# Nanobody mutations against a Flavobacterium thioredoxin family protein

The target is a thioredoxin family protein from Flavobacterium.

Target sequence: MKKWAILCFLLVSPIIQAQTWNKDLHEAEKLAASEGKLVLLLFSVPDECDRCLQLEKNVFGSPEFLAYAKDKFILAKPDFSAAASFETKADNLLIVEKYNKDGFFPLVVILDKSRVLGAVGIYNGETPGQYVQSLKSIAGK

Starting nanobody, numbered sequentially along the chain: QVQLQESGGGLVQAGGSLRLSCAASGSIASSAFVTWYRQAPGKQREWVATMIGSSYEVYASSVEGRFTLSRDNAKNTVYLQMNSLKPEDTAVYYCNLRQGGREYWGQGTQVTVSS

Structure prediction before any mutation:
């Protein structure tokens, strides 16, 4: 009676975790410091800005971005909605004055302990791979 | 490229109202940052209110409930409606527009509130 040895390769699929966008930049900076990561700060008003909406859908929802970002960044997106509290709205204006003084939407700013490493400006329909390459040029491979 | 011209300032009694206008010489982007500042003599410039897009509005606590931002993009004009004016609202009011990586300032309009 010959028994066939079935070689089971355990395929460990990576678990793609849901992307968490922190509304509070200060908390995102604390978390980044504790995890040895950078902060990706996103200025976006997707309800008022088609380029913002397209960037969020096409790039930040992509497997390419998620795979690169998971070990590099804590993600921060200040809440520019009308429903934000007064305190949140006031704090967001201070963040704009510090990191987006020229009023770009969308804008992505890469931070290392509050120091600006670089920024990616207006979204022009770059593919996820092209966009991630721009992020790598600022934040490293 | 964009020039801003403010109007609507003047002398008004306490409790009165004024509407300031800020006319732009070109298009105001839908996602533009529109801000009003004011400066009283001998004081630092003070933030009054900011509008981002059409619905994100933030006011300084000293003016909240009395002042209202609005915009008319068809006329390339931004407004500051000022109600229940107080003598401490006396200042030169400046319109500021930030869009497309540029910052634009108006020349200012004087508001004087008498008691």
């Amino acid at each position: 009676m010959k028994k066939w040895a079935i070689l089971c390769f355990l395929l460990v699929s990576p678990i793609i975790q849901a992307q968490t966008w922190n509304k509070d930049l200060h908390e995102a900076e604390k978390l980044a410091a504790s995890e040895g990561k950078l902060v990706l700060l996103l200025f976006s008003v997707p309800d008022e800005c088609d380029r913002c909406l397209q960037l969020e859908k096409n790039v930040f929802g992509s497997p390419e971005f998620l795979a690169y970002a998971k070990d590099k960044f804590i993600l921060a997106k200040p809440d520019f909605s009308a429903a934000a509290s007064f305190e949140t709205k006031a704090d967001n204006l201070l963040i704009v004055e510090k990191y987006n003084k020229d009023g770009f939407f969308p804008l992505v700013v890469i931070l290392d302990k509050s120091r600006v490493l670089g920024a990616v400006g207006i979204y022009n329909g770059e593919t996820p791979g092209q966009y991630v390459q721009s992020l790598k040029s600022i934040a490293g491979k | 490229q964009v020039q801003l011209q403010e109007s609507g300032g003047g002398l008004v009694q306490a409790g009165g109202s004024l509407r300031l206008s800020c006319a732009a010489s070109g298009s105001i982007a839908s996602s533009a940052f529109v801000t009003w500042y004011r400066q009283a003599p001998g004081k630092q410039r003070e933030w009054v209110a900011t509008m981002i897009g059409s619905s994100y509005e933030v006011y300084a606590s000293s003016v909240e409930g009395r002042f209202t931002l609005s915009r008319d993009n068809a006329k390339n004009t931004v407004y500051l409606q000022m109600n229940s004016l107080k003598p401490e609202d006396t200042a030169v009011y400046y319109c500021n527009l930030r869009q497309g990586g540029r910052e634009y300032w108006g020349q200012g309009t004087q508001v004087t509130v008498s008691s």

All structures and changes in binding described here are computed predictions, with no measurement behind them.

## CDR2 and the neighbouring loops

Q: What happens when Y56K puts a lysine in the binder's CDR2?

A: Predicted affinity falls. Tyr56 rests against the target's Phe80, Ser81 and Lys89, and hydrogen bonds to Asn92 and the Lys89 backbone. The variant cannot be placed reliably, but removing a flat ring and bringing a positive charge near Lys89 are both plausible costs. The starting design remains the running best.

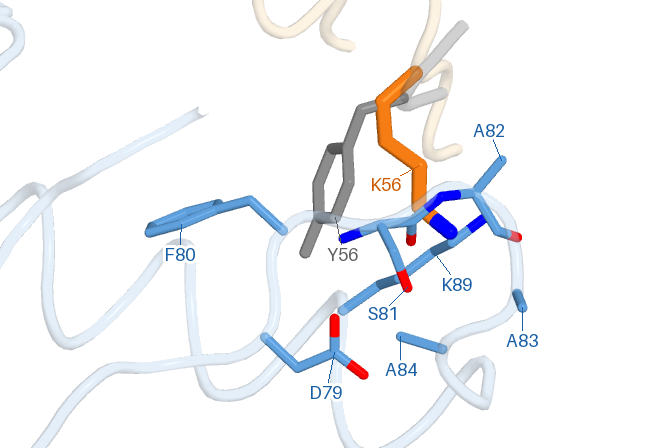
Y56K overlaid on the earlier pose near target Phe80, Ser81 and Lys89, with the old side chain gray, the new one orange and target residues blue. Here and below, any dashes link polar atoms that lie close in one sampled model; a bond that most other predictions lack is treated as absent in the text.

Q: How do two alanines fare, S55A+G101A, in CDR2 and CDR3?

A: The pair is predicted to weaken binding and is dropped. Ser55 only brushes the target's Glu48 and Ala82, while Gly101 makes a main-chain hydrogen bond with the target's Asp102. Alanine may restrict a backbone shape that glycine allows, but the new pose is uncertain and either mutation could be responsible.

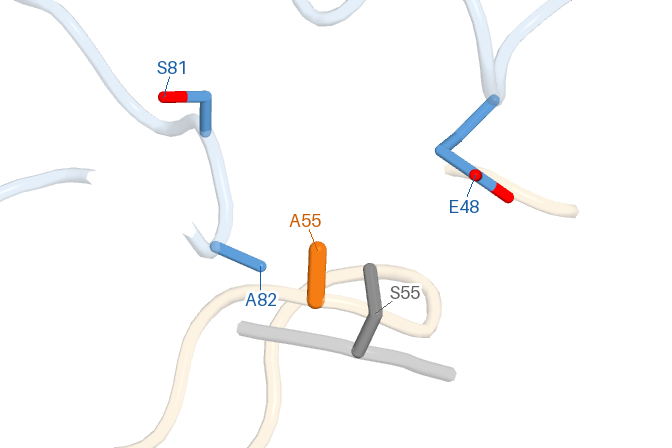
S55A beside target Glu48, Ser81 and Ala82.

Q: What does Y56F do by removing just the hydroxyl?

A: Predicted affinity holds about level, so the running best stays. Phe56 still packs against the target's Phe80 and Lys89, though the hydrogen bonds and the Ser81 contact are gone. This suggests that the ring matters more than its polar tip.

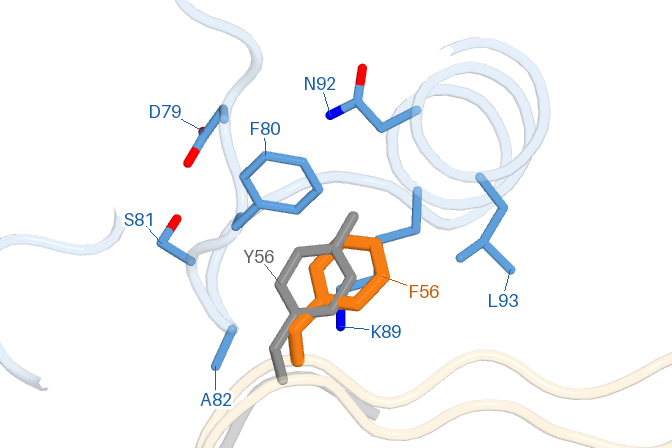
Y56F near target Phe80, Lys89 and Asn92.

Q: What about F33D+Y56W, an acid in CDR1 with a larger ring in CDR2?

A: The variant is about as likely to bind, by the model, and is not kept. It sits in a different pose. Where Phe33 lay against the target's Val96, Gly103 and Phe105, Asp33 forms a salt bridge with the target's Arg51. Trp56 meets the target's Val45, Glu48 and Phe105 and hydrogen bonds to the Phe80 backbone. This says little about how either residue would suit the original pose.

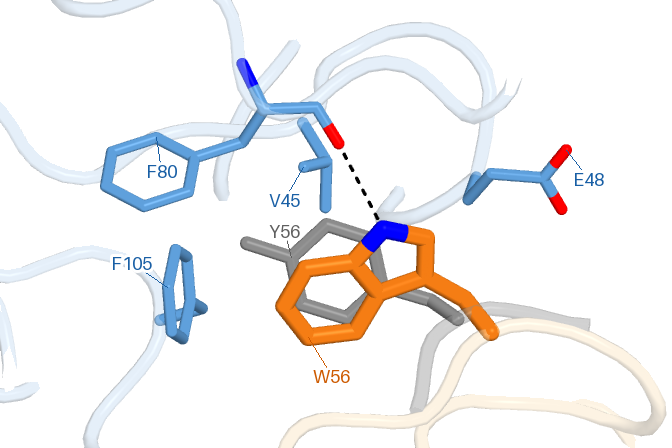
Y56W near target Val45, Glu48, Phe80 and Phe105, with the old binder overlaid on the new pose.

Q: How does CDR2 respond to G53D?

A: The result is a predicted loss, and glycine stays. Gly53 just grazes the target's Glu48, which follows another acid, Asp47. The variant's placement is unclear, but added bulk and negative charge next to an acidic loop could well be unfavorable.

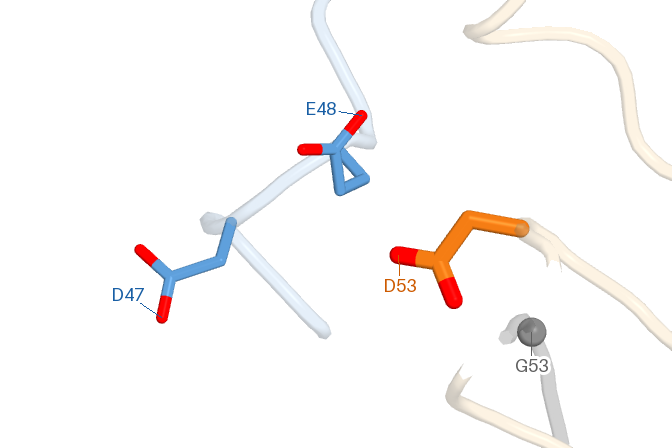
G53D beside target Asp47 and Glu48.

Q: What follows from V58T, which keeps the shape of this CDR2 side chain but makes it polar?

A: It is predicted to destabilize the complex and is set aside. Val58 leans on Lys89 and Leu93 in a target helix. No dependable pose emerges for threonine, whose hydroxyl is probably a poor replacement for a methyl on this greasy surface.

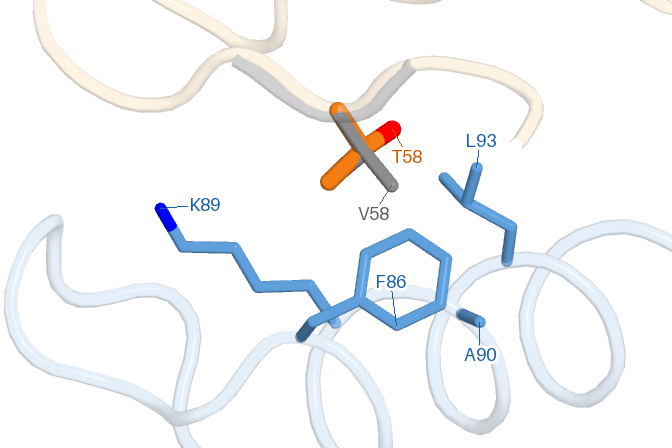
V58T overlaid on the earlier pose near target Phe86, Lys89, Ala90 and Leu93.

## CDR1, CDR3 and position 56

Q: What comes of changing CDR1 and CDR3 together with F33Q+R98Y?

A: There is no clear predicted change, and the running best stands. Originally, Arg98 forms a salt bridge with the target's Glu97 and a hydrogen bond to the backbone of its Lys101. The variant takes a different pose, with Gln33 hydrogen bonding to the target's Arg51. Tyr98 packs against the target's Arg51 and Ile122 and hydrogen bonds to Asn124. The new contacts may roughly offset those given up at both positions.

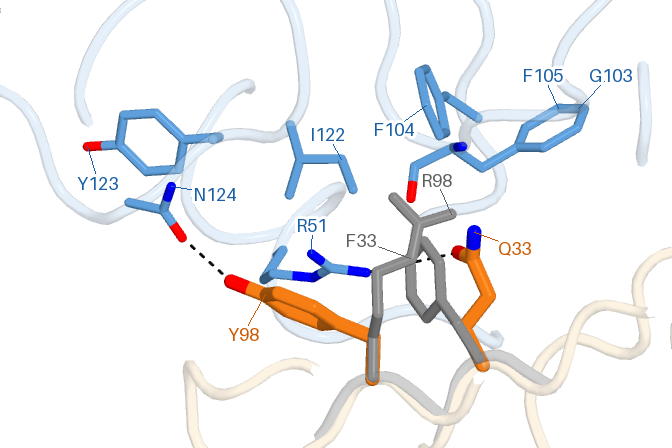
F33Q+R98Y near target Arg51, Ile122 and Asn124, with the old binder overlaid on the new pose.

Q: Lysine brings a positive charge to position 56, so what does Y56D do with a negative one?

A: This variant is less likely to bind, by the model, and is discarded. Aspartate might seem a match for the target's Lys89, but it is too short and polar to replace a ring against Phe80. The pose is unresolved, yet losses with both charges point to a need for nonpolar packing.

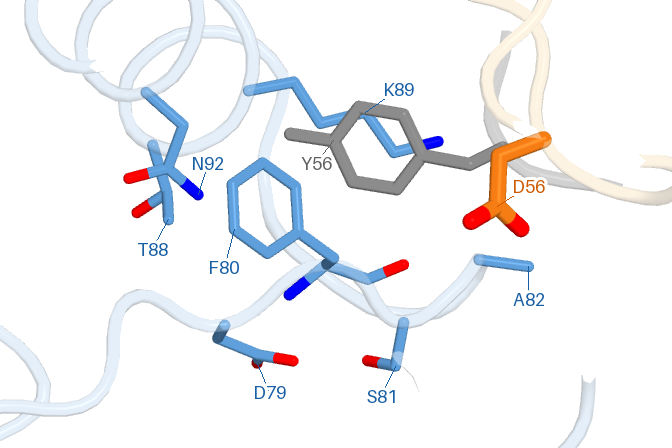
Y56D overlaid on the earlier pose near target Phe80, Lys89 and Asn92.

Q: What does R98W do on its own in CDR3?

A: Predicted affinity falls, so arginine is retained. Tryptophan cannot reproduce the salt bridge to the target's Glu97, and the model settles on no convincing arrangement. The charge pair probably helps to hold the original pose.

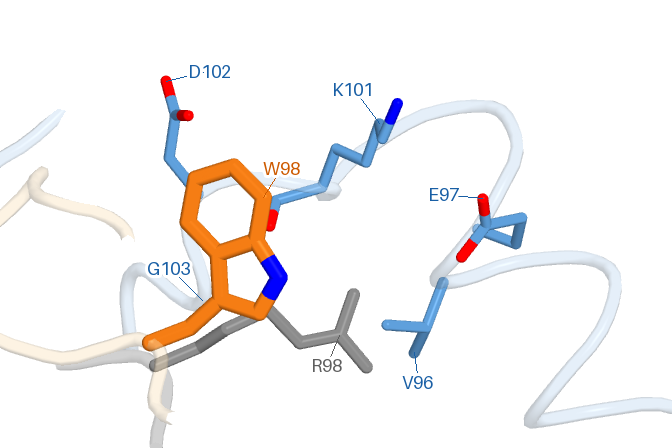
R98W near target Val96, Glu97 and Lys101.

Q: How does the binder fare with S31F+G100N, in CDR1 and CDR3?

A: The pair gives a predicted gain and becomes the running best. Ser31 contacted the target's Phe105, and the larger Phe31 reaches Cys49 as well. The binder's Asn100, like the glycine before it, only skims the target loop around Gly103 and Phe104, while Val58 picks up the target's Ala90. Extra nonpolar coverage by Phe31 is an appealing explanation, but neither mutation is tested alone.

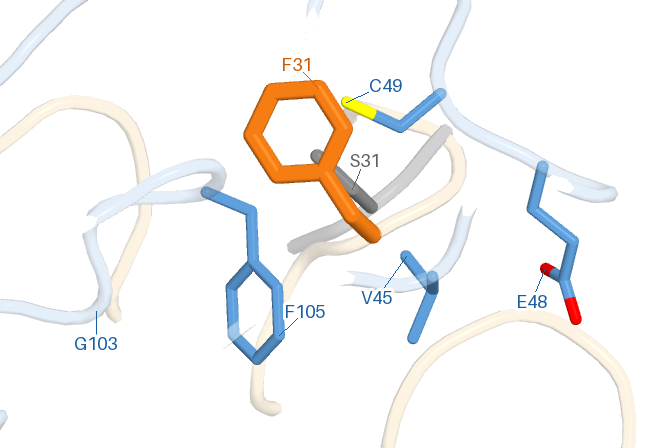
S31F near target Glu48, Cys49 and Phe105.

## Around the target's Phe80 and Phe105

Q: What does Y56F do now that S31F+G100N is in place?

A: This time it is predicted to strengthen binding, and it is carried forward. Phe56 gives up the tyrosine's hydrogen bonds but packs against the target's Phe80, Lys89 and Asn92, and the neighbouring Ser55 settles against the target's Ala82. The loop may fit more closely without the hydroxyl. A mutation that is neutral in one background can evidently give a predicted gain in another.

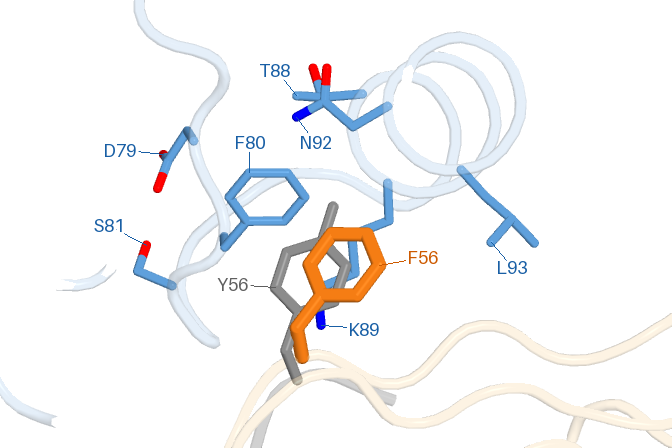
Y56F among target Phe80, Lys89, Asn92 and Leu93.

Q: What is the effect of I52M+R98N, in CDR2 and CDR3?

A: The predicted loss is large, and the running best is unchanged. Ile52 touches both Phe80 and Phe105 of the target, and flexible methionine may fill that space less well. Asn98 lacks the charge and reach that arginine offers to the target's Glu97. With no trustworthy pose and both changed at once, the cost cannot be divided between them.

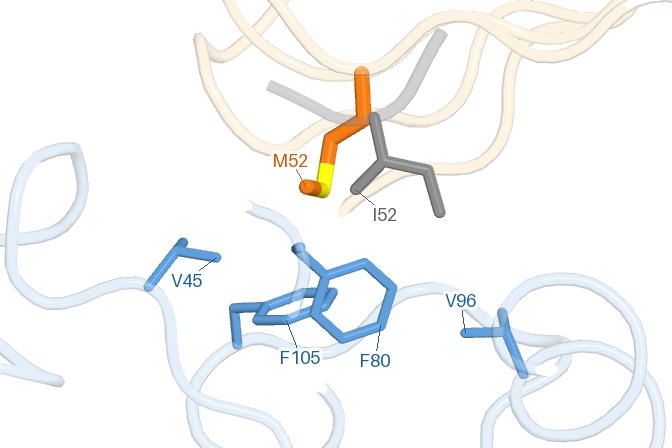
I52M near target Val45, Phe80, Val96 and Phe105.

Q: What happens when F33I swaps a CDR1 ring for a branched side chain?

A: Predicted affinity rises sharply, making this the running best. Ile33 keeps the contacts with the target's Gly103 and Phe105 but loses Val96. Elsewhere, Phe56 reaches the target's Leu93, Phe31 holds against Cys49, and the binder's Asn100 gains a main-chain hydrogen bond with the target's Gly103. The smaller side chain may let the surrounding loops seat better, so its benefit seems to lie with its neighbours.

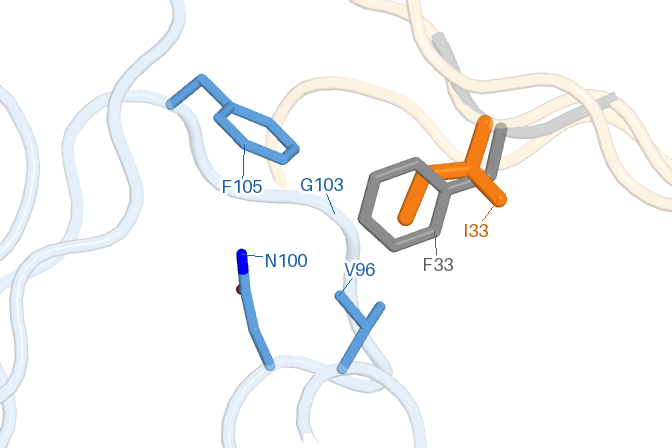
F33I near target Val96, Gly103 and Phe105.

## The rim and the Lys89 helix

Q: What does E57T do in CDR2?

A: Predicted binding is essentially unchanged, and the mutation is not adopted. By now Glu57 makes only glancing contact with the target's Lys89, and threonine does the same. The binder's Ser30 gains packing against the target's Glu48, while Phe56 loses Leu93. The side chain at 57 appears to contribute little.

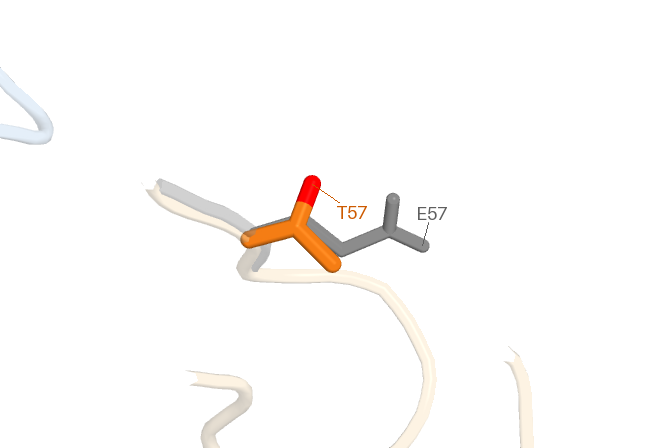
E57T, with no target residue close enough to be drawn.

Q: What about F56M, a nonpolar side chain without a ring?

A: It is predicted to weaken binding, so phenylalanine stays. Met56 touches the same target residues, Phe80, Lys89, Asn92 and Leu93, so the contacts alone do not explain the loss. A rigid, flat ring may fit there better than a flexible chain.

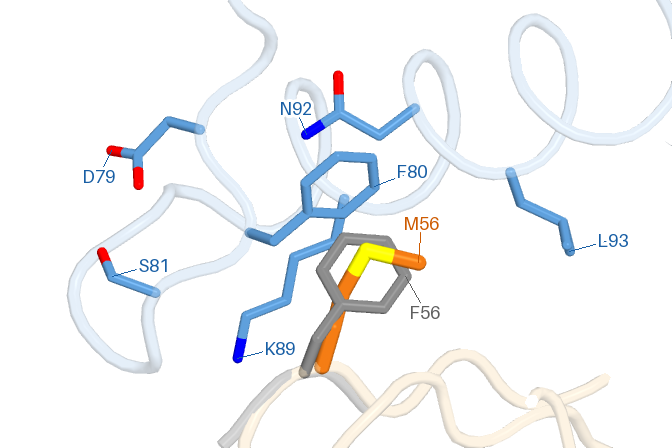
F56M among target Phe80, Lys89, Asn92 and Leu93.

Q: What results from A29L+R102D, in CDR1 and CDR3?

A: The pair is predicted to stabilize the complex and is kept. Position 29 has no persistent target contact before or after. The binder's residue 102 barely reaches the target's Asp102, whether as arginine or aspartate. The binder's Asn100 does gain packing against the target's Phe104, hinting at a loop adjustment, but direct contacts do not account for the result, and neither mutation can be credited alone.

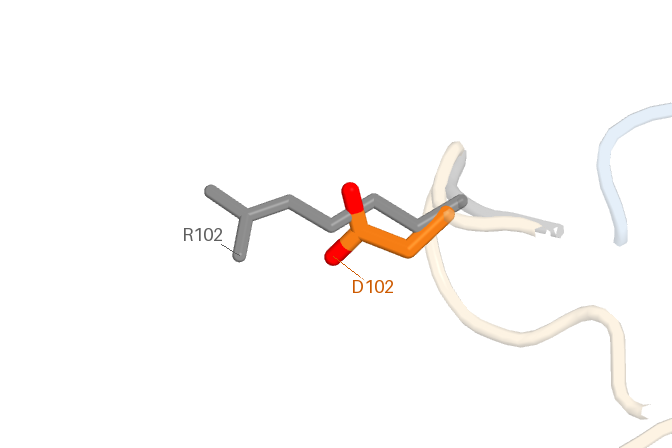
R102D, with no target residue close enough to be drawn.

## What this target wants from a binder

The best design overall carries A29L+S31F+F33I+Y56F+G100N+R102D. It is far more likely to bind than the start, by the model, and its interface is predicted with confidence.

Final sequence: QVQLQESGGGLVQAGGSLRLSCAASGSILSFAIVTWYRQAPGKQREWVATMIGSSFEVYASSVEGRFTLSRDNAKNTVYLQMNSLKPEDTAVYYCNLRQNGDEYWGQGTQVTVSS

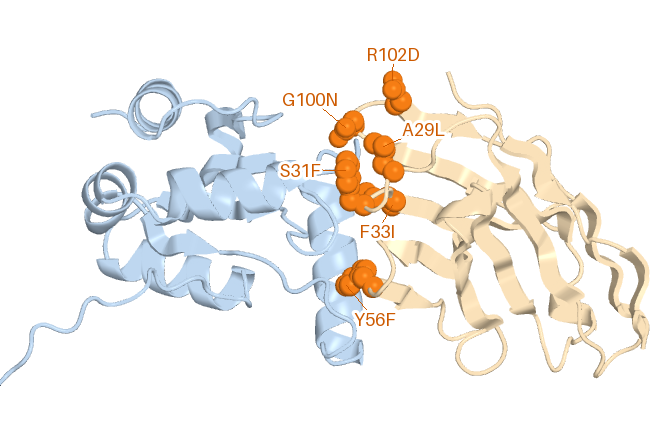
The whole final complex, with the target pale blue, the binder pale orange and side chains that differ from the start as orange spheres.

The predictions favor well-fitted nonpolar side chains over the target's Phe80, Phe105 and the helix bearing Lys89 and Leu93. Binder position 56 does best with phenylalanine, and position 33 with the more compact isoleucine. Phe31 covers the target's Cys49 and Phe105, while Ile52 spans Phe80, Val96 and Phe105. Val58, Thr50 and framework Trp47 gather on the target's Leu93.

Polar contacts surround this core. The binder's Arg98 pairs with the target's Glu97, and its Ser30 and Ser54 hydrogen bond to Glu48. The backbone of binder Asn100 and Gly101 bonds to that of target Gly103 and Asp102. Leu29 and the binder's Asp102 are supported only as a pair, as are Phe31 and Asn100.

In this pose, the predictions favor avoiding a charge or methionine at binder position 56, an acid at 53, a hydroxyl at 58, alanines at 55 and 101 together, and any replacement at 98 that gives up the salt bridge.